User: What chemical problem does a binder face on this RelE family toxin, from a type II toxin-antitoxin system of Nocardia?

Model: The site mixes hydrophobic side chains with charged ones. A binder has to cover the former without burying the latter unpartnered. The structures and binding changes discussed here come from a prediction model, not from lab measurements.

User: Here are the sequences.

Target: MKYRFEWDPAARRELRAIALADARRILLAITALGEDPYAPELDVRKLTGADELYRLLVGRFRVIYRVDNGILVILVVAVGWRRDIYRGL

Starting minibinder: MSREDIEFNLAIAYILAGLVRERLRRFEERGGEPTERERRRVRNMAEFGASIMEQARELRERLAQ

The two are predicted to dock like this:
Amino acid sequence: MKYRFEWDPAARRELRAIALADARRILLAITALGEDPYAPELDVRKLTGADELYRLLVGRFRVIYRVDNGILVILVVAVGWRRDIYRGL
Amino acid sequence: MSREDIEFNLAIAYILAGLVRERLRRFEERGGEPTERERRRVRNMAEFGASIMEQARELRERLAQ
């Protein structure tokens, strides 16, 4: 695997709160990020400009992460249900 | 805080190990050779799990100092 993963404390808590079946699906998708976070078949979108923040969609969940290509690290900053797009509504 | 990091890594490693075992069982049940894509998928999951477990070992060693 080309990239190593690190996790913010919030992302760790969020993933632990997710049901096992969904966590398995999320981790399977994250394995693909570790090979190539820019692969065109991944459901990825850049969220913000200069800070290299990205979003991966996995079913009803999203994974928010940064990529540091200098040290080949993917930092997972958030894992959450896509329903949070309705949270502020 | 550091103990929570160890517990997280162990939980992730446990899940990944389950995924690897499930895939290997399916290969045995099918009887044929896995494809290159199937082998790579299992290898990557196993490598990810091993990396997470090694991080947990390193954290445990730091706590013991």

With this design as the baseline, what do the binder changes I12->V, G18->S and F48->R do together?

Model: They are predicted to impair binding. All lie in the binder's helices, 12 and 18 in the first and 48 in the second. Neither the start nor this variant has a reliable placement on the target, so contacts cannot explain the loss.

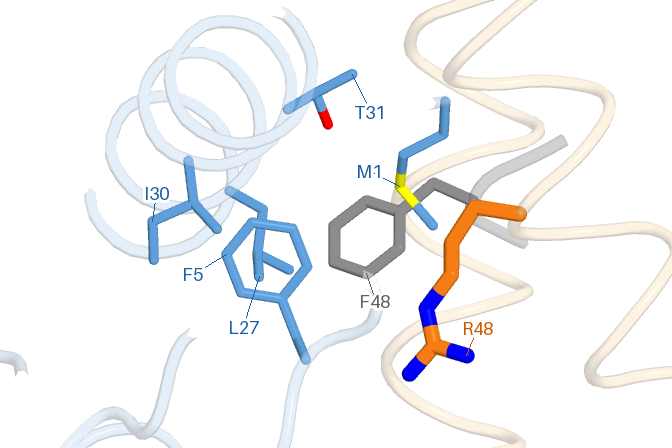
Binder change F48->R with target M1, F5, L27, I30 and T31; close-ups show the old side chain in gray, the new in orange and target residues in blue. These views use one predicted model apiece and draw its polar contacts as dashes; the text follows the consensus of the predictions, so the two can differ.

User: What about F8->E, E22->D and F48->W?

Model: This variant scores below the baseline. It swaps a ring for a charge, shortens an acid and enlarges another ring. The pose stays uncertain, and no change can be singled out.

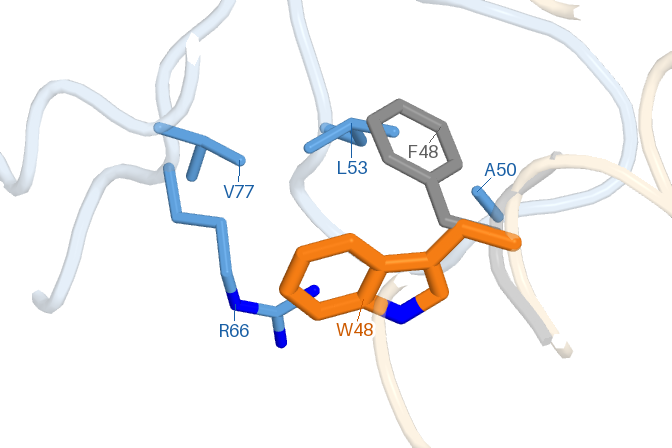
F48->W with target A50, L53, R66 and V77, the old binder overlaid on the new pose.

User: And F8->V alone?

Model: Predicted affinity decreases. Valine offers less hydrophobic surface and suits a helix less well, though there is no dependable pose to show whether either matters.

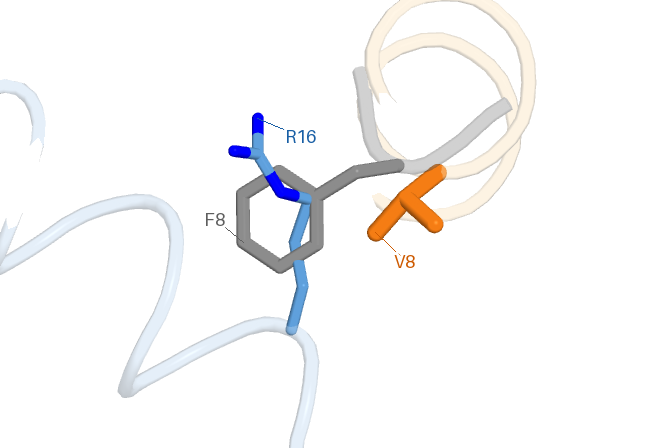
F8->V with target R16, the old binder overlaid on the new pose.

User: How do E7->H, L19->Q and E47->D fare?

Model: The variant is expected to be a weaker binder. The first helix loses an acid and a hydrophobic side chain, while an acid in the second gets shorter. With the docking unresolved, the cause is unclear.

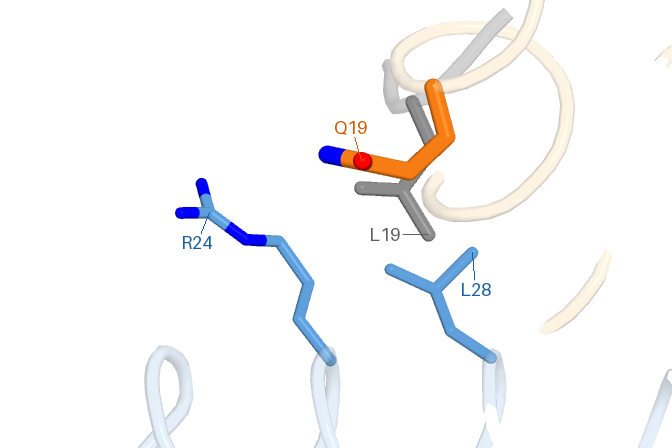
L19->Q with target R24 and L28.

User: What does F8->T do?

Model: It is predicted to impair binding. Threonine is small, branched and polar, quite unlike the ring it replaces, but again no trustworthy contacts are available.

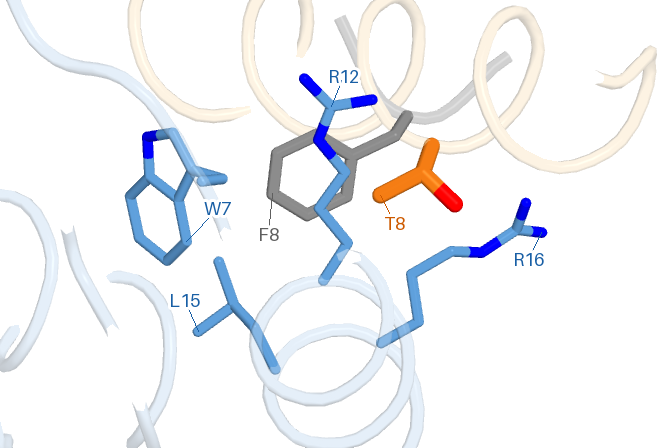
F8->T with target W7, R12, L15 and R16.

User: And F8->L?

Model: It scores below the baseline, still without a settled pose. Leucine is hydrophobic and comfortable in a helix, so the results at binder position 8 suggest that phenylalanine's size or flat shape matters.

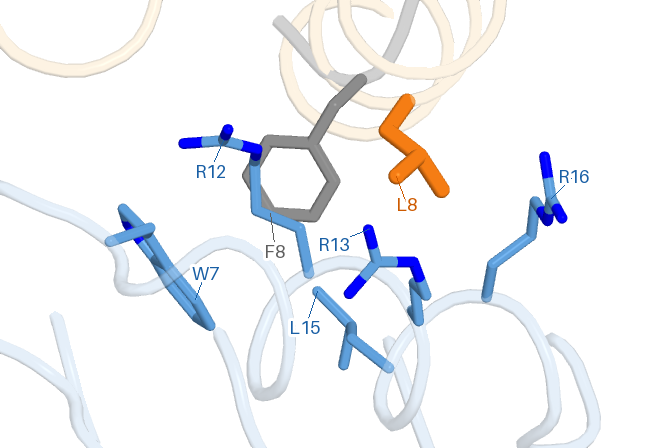
F8->L with target W7, R12, R13, L15 and R16.

User: What happens with E47->I?

Model: Predicted affinity is about the same. Trading this second-helix acid for a hydrophobic residue leaves the placement uncertain, and the starting design remains the baseline.

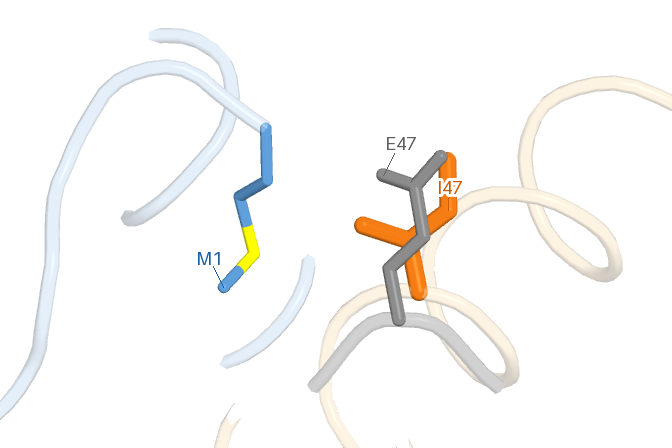
E47->I with target M1.

User: How about A11->Y?

Model: It is predicted to improve binding and becomes the baseline. A confident pose now appears, with the first helix's new tyrosine lying against target R16. The ring probably supplies a broad surface for the arginine that alanine's methyl cannot. In this pose, binder F8 sits among target W7, R12, L15 and R16, which may explain why smaller residues fare poorly there.

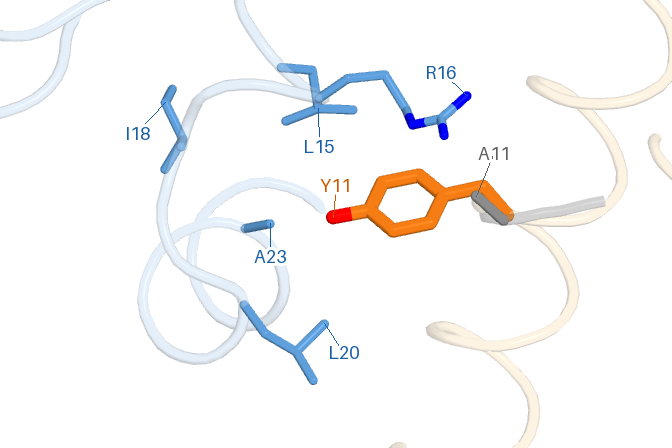
A11->Y with target L15, R16, I18, L20 and A23.

User: What do I12->M, I15->K and R40->E do to that baseline?

Model: The variant is predicted to bind much more weakly, and the pose becomes unreliable. In the baseline, binder I12 touches target L27, binder I15 rests against target L20, R24 and L27, and binder R40 meets target E35. A lysine among leucines and beside an arginine is a plausible culprit, but this variant does not isolate it.

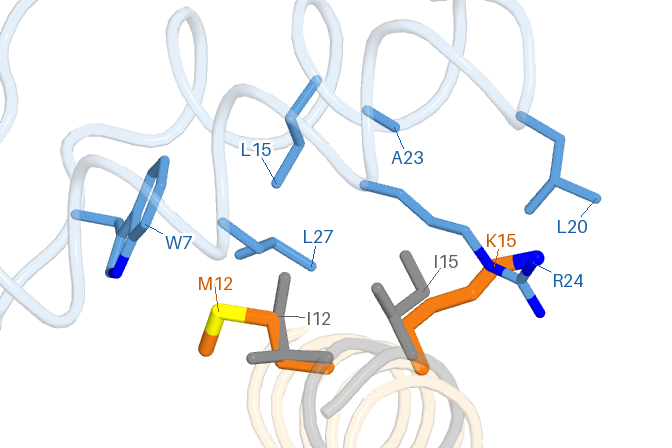
I15->K and I12->M with target W7, L15, L20, A23, R24 and L27.

User: And Y11->R?

Model: Predicted affinity decreases. The arginine hydrogen-bonds to the backbone of target I18, but tyrosine's contact with target R16 is gone. That bond apparently cannot make up for the ring, and a positive charge near R16 may add to the cost.

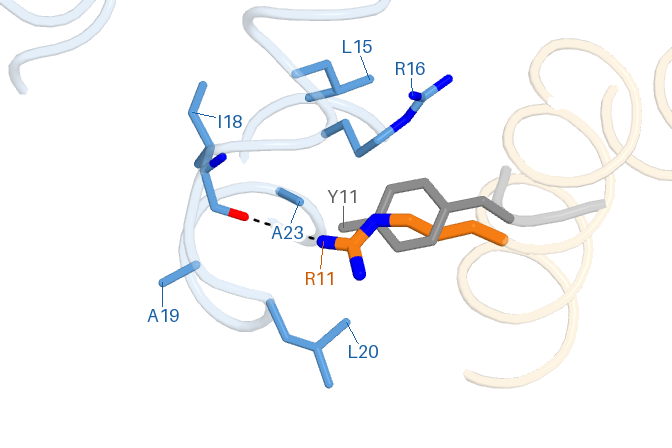
Y11->R with target L15, R16, I18, A19, L20 and A23.

User: What does R40->E do by itself?

Model: It scores about level with the baseline and is not kept. This second-helix position loses its contact with target E35, while binder E22 gains a salt bridge to target R24, perhaps in compensation. The large loss in the earlier combination therefore probably involves I12->M, I15->K or both.

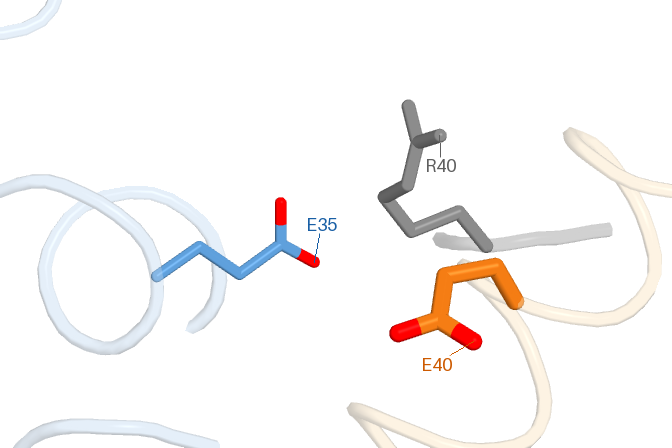
R40->E with target E35.

User: What about F8->L, L19->F and R41->I?

Model: This is expected to be a far weaker binder, and it has no dependable pose. The changes affect binder F8's cluster around target W7, binder L19's contact with target R24 and L28, and binder R41's light brush with target A32. F8->L is unfavorable alone in the starting design, so it may contribute, but the others are not cleared.

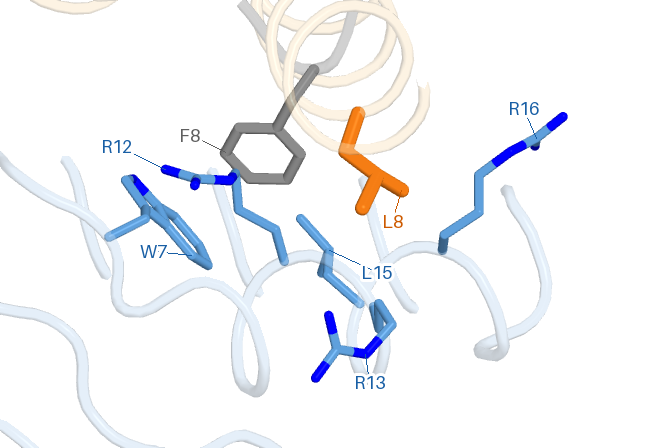
F8->L with target W7, R12, R13, L15 and R16.

User: How does F48->Y fare?

Model: Predicted affinity increases greatly, making this the baseline. Phenylalanine here touches target M1, F5, I30 and T31. Tyrosine keeps F5 and T31 and adds a hydrogen bond to target W7. Its hydroxyl plausibly anchors the second helix by finding a polar partner within a largely hydrophobic patch.

Other contacts shift too. Binder E7 gains a backbone hydrogen bond with target R16, binder Y11 reaches target L15, and binder I12 reaches target W7. Meanwhile binder F8, I15 and M45 lose touch with target R16, L20 and T31, respectively.

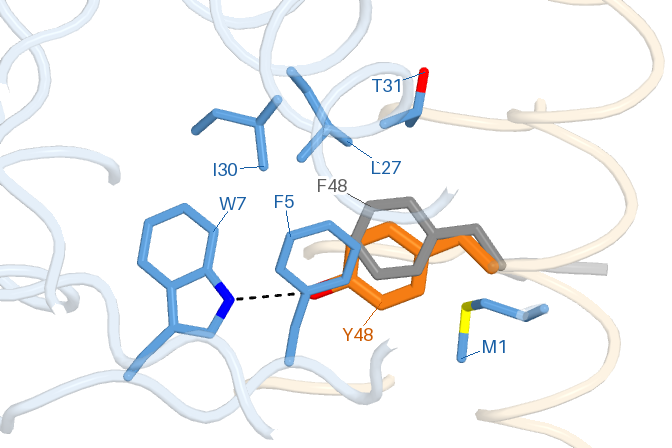
F48->Y with target M1, F5, W7, L27, I30 and T31.

User: What do I12->V, G18->S and M53->R do now?

Model: The variant is predicted to bind more tightly, and all these changes enter the baseline. Binder V12 keeps isoleucine's contact with target L27 but not with W7. Binder S18 hydrogen-bonds to target R24, which glycine only grazes. Binder position 53 has no consistent target contact either way.

Binder F8 regains target R16, and binder Y11 and I15 meet target L20. The E7 hydrogen bond goes, as do binder Y11's contact with target L15 and binder Y14's with L20. The serine is an appealing explanation, but no change is isolated. The earlier loss with I12->V and G18->S comes on a different baseline and alongside F48->R.

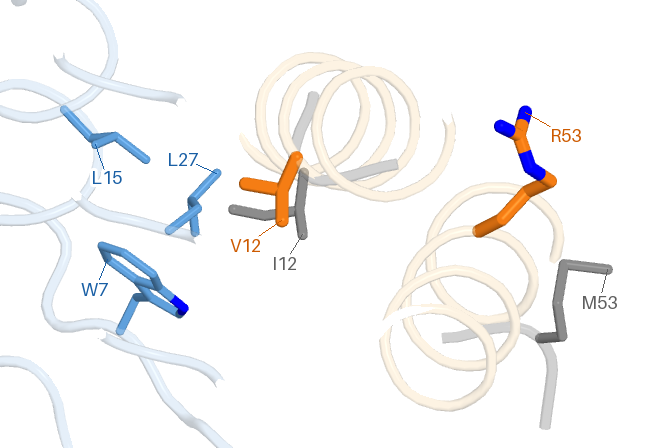
I12->V and M53->R with target W7, L15 and L27.

User: And Q55->R?

Model: Predicted binding is essentially unchanged, so the baseline stays. Glutamine at this second-helix position has no steady partner, whereas arginine forms a salt bridge with target E6. An ion pair at the edge may barely repay the cost of shedding water and fixing a flexible side chain.

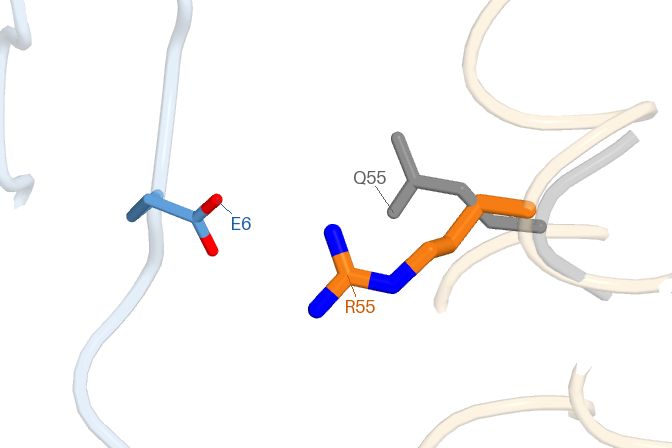
Q55->R with target E6.

User: What does R41->L do?

Model: It is predicted to impair binding. In this baseline, binder R41 hydrogen-bonds to the backbone of target L28 and lies against target A32. Leucine touches L28 but cannot make that bond, and binder R40 also loses its packing against target E35. The position seems to favor a long hydrogen-bond donor.

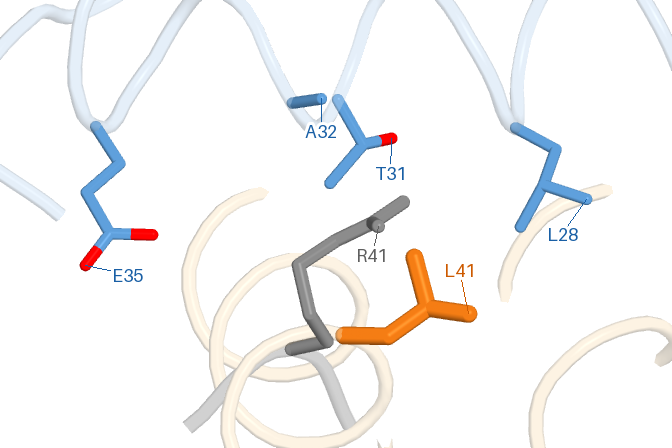
R41->L with target L28, T31, A32 and E35.

User: Which design is best overall?

Model: The one carrying A11->Y, I12->V, G18->S, F48->Y and M53->R. It is predicted to bind far more tightly than the start, with a confident interface.

Its sequence is: MSREDIEFNLYVAYILASLVRERLRRFEERGGEPTERERRRVRNMAEYGASIREQARELRERLAQ

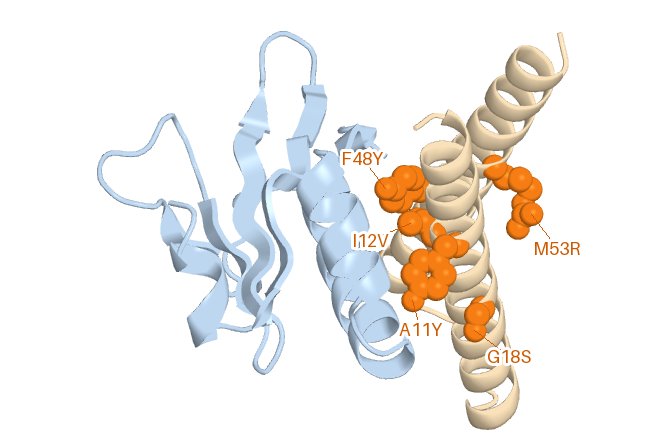
The whole final complex, with the target pale blue, the binder pale orange and side chains that differ from the start as orange spheres.

User: So what does this target want from a binder?

Model: The predictions favor aromatic residues at the heart of the interface: binder F8 against target W7, R12, L15 and R16, binder Y11 against target R16 and L20, and above all binder Y48, touching target M1 and F5 and hydrogen-bonding to W7. Hydrophobic binder V12, I15, L19 and M45 cover the target helix around L27 and L28.

Polar partners surround this core. Binder R41 bonds to the target backbone, binder S18 and E22 engage target R24, and binder D5, R37 and R40 pair with target R12, E41 and E35, respectively. Such salt bridges may count for less, since reversing the charge at binder 40 or adding one at 55 makes little predicted difference.

The predictions argue against smaller residues at binder position 8, arginine at 11 and leucine at 41. Less certainly, because these changes appear only in combinations, they also discourage positive charge at 15 or 48.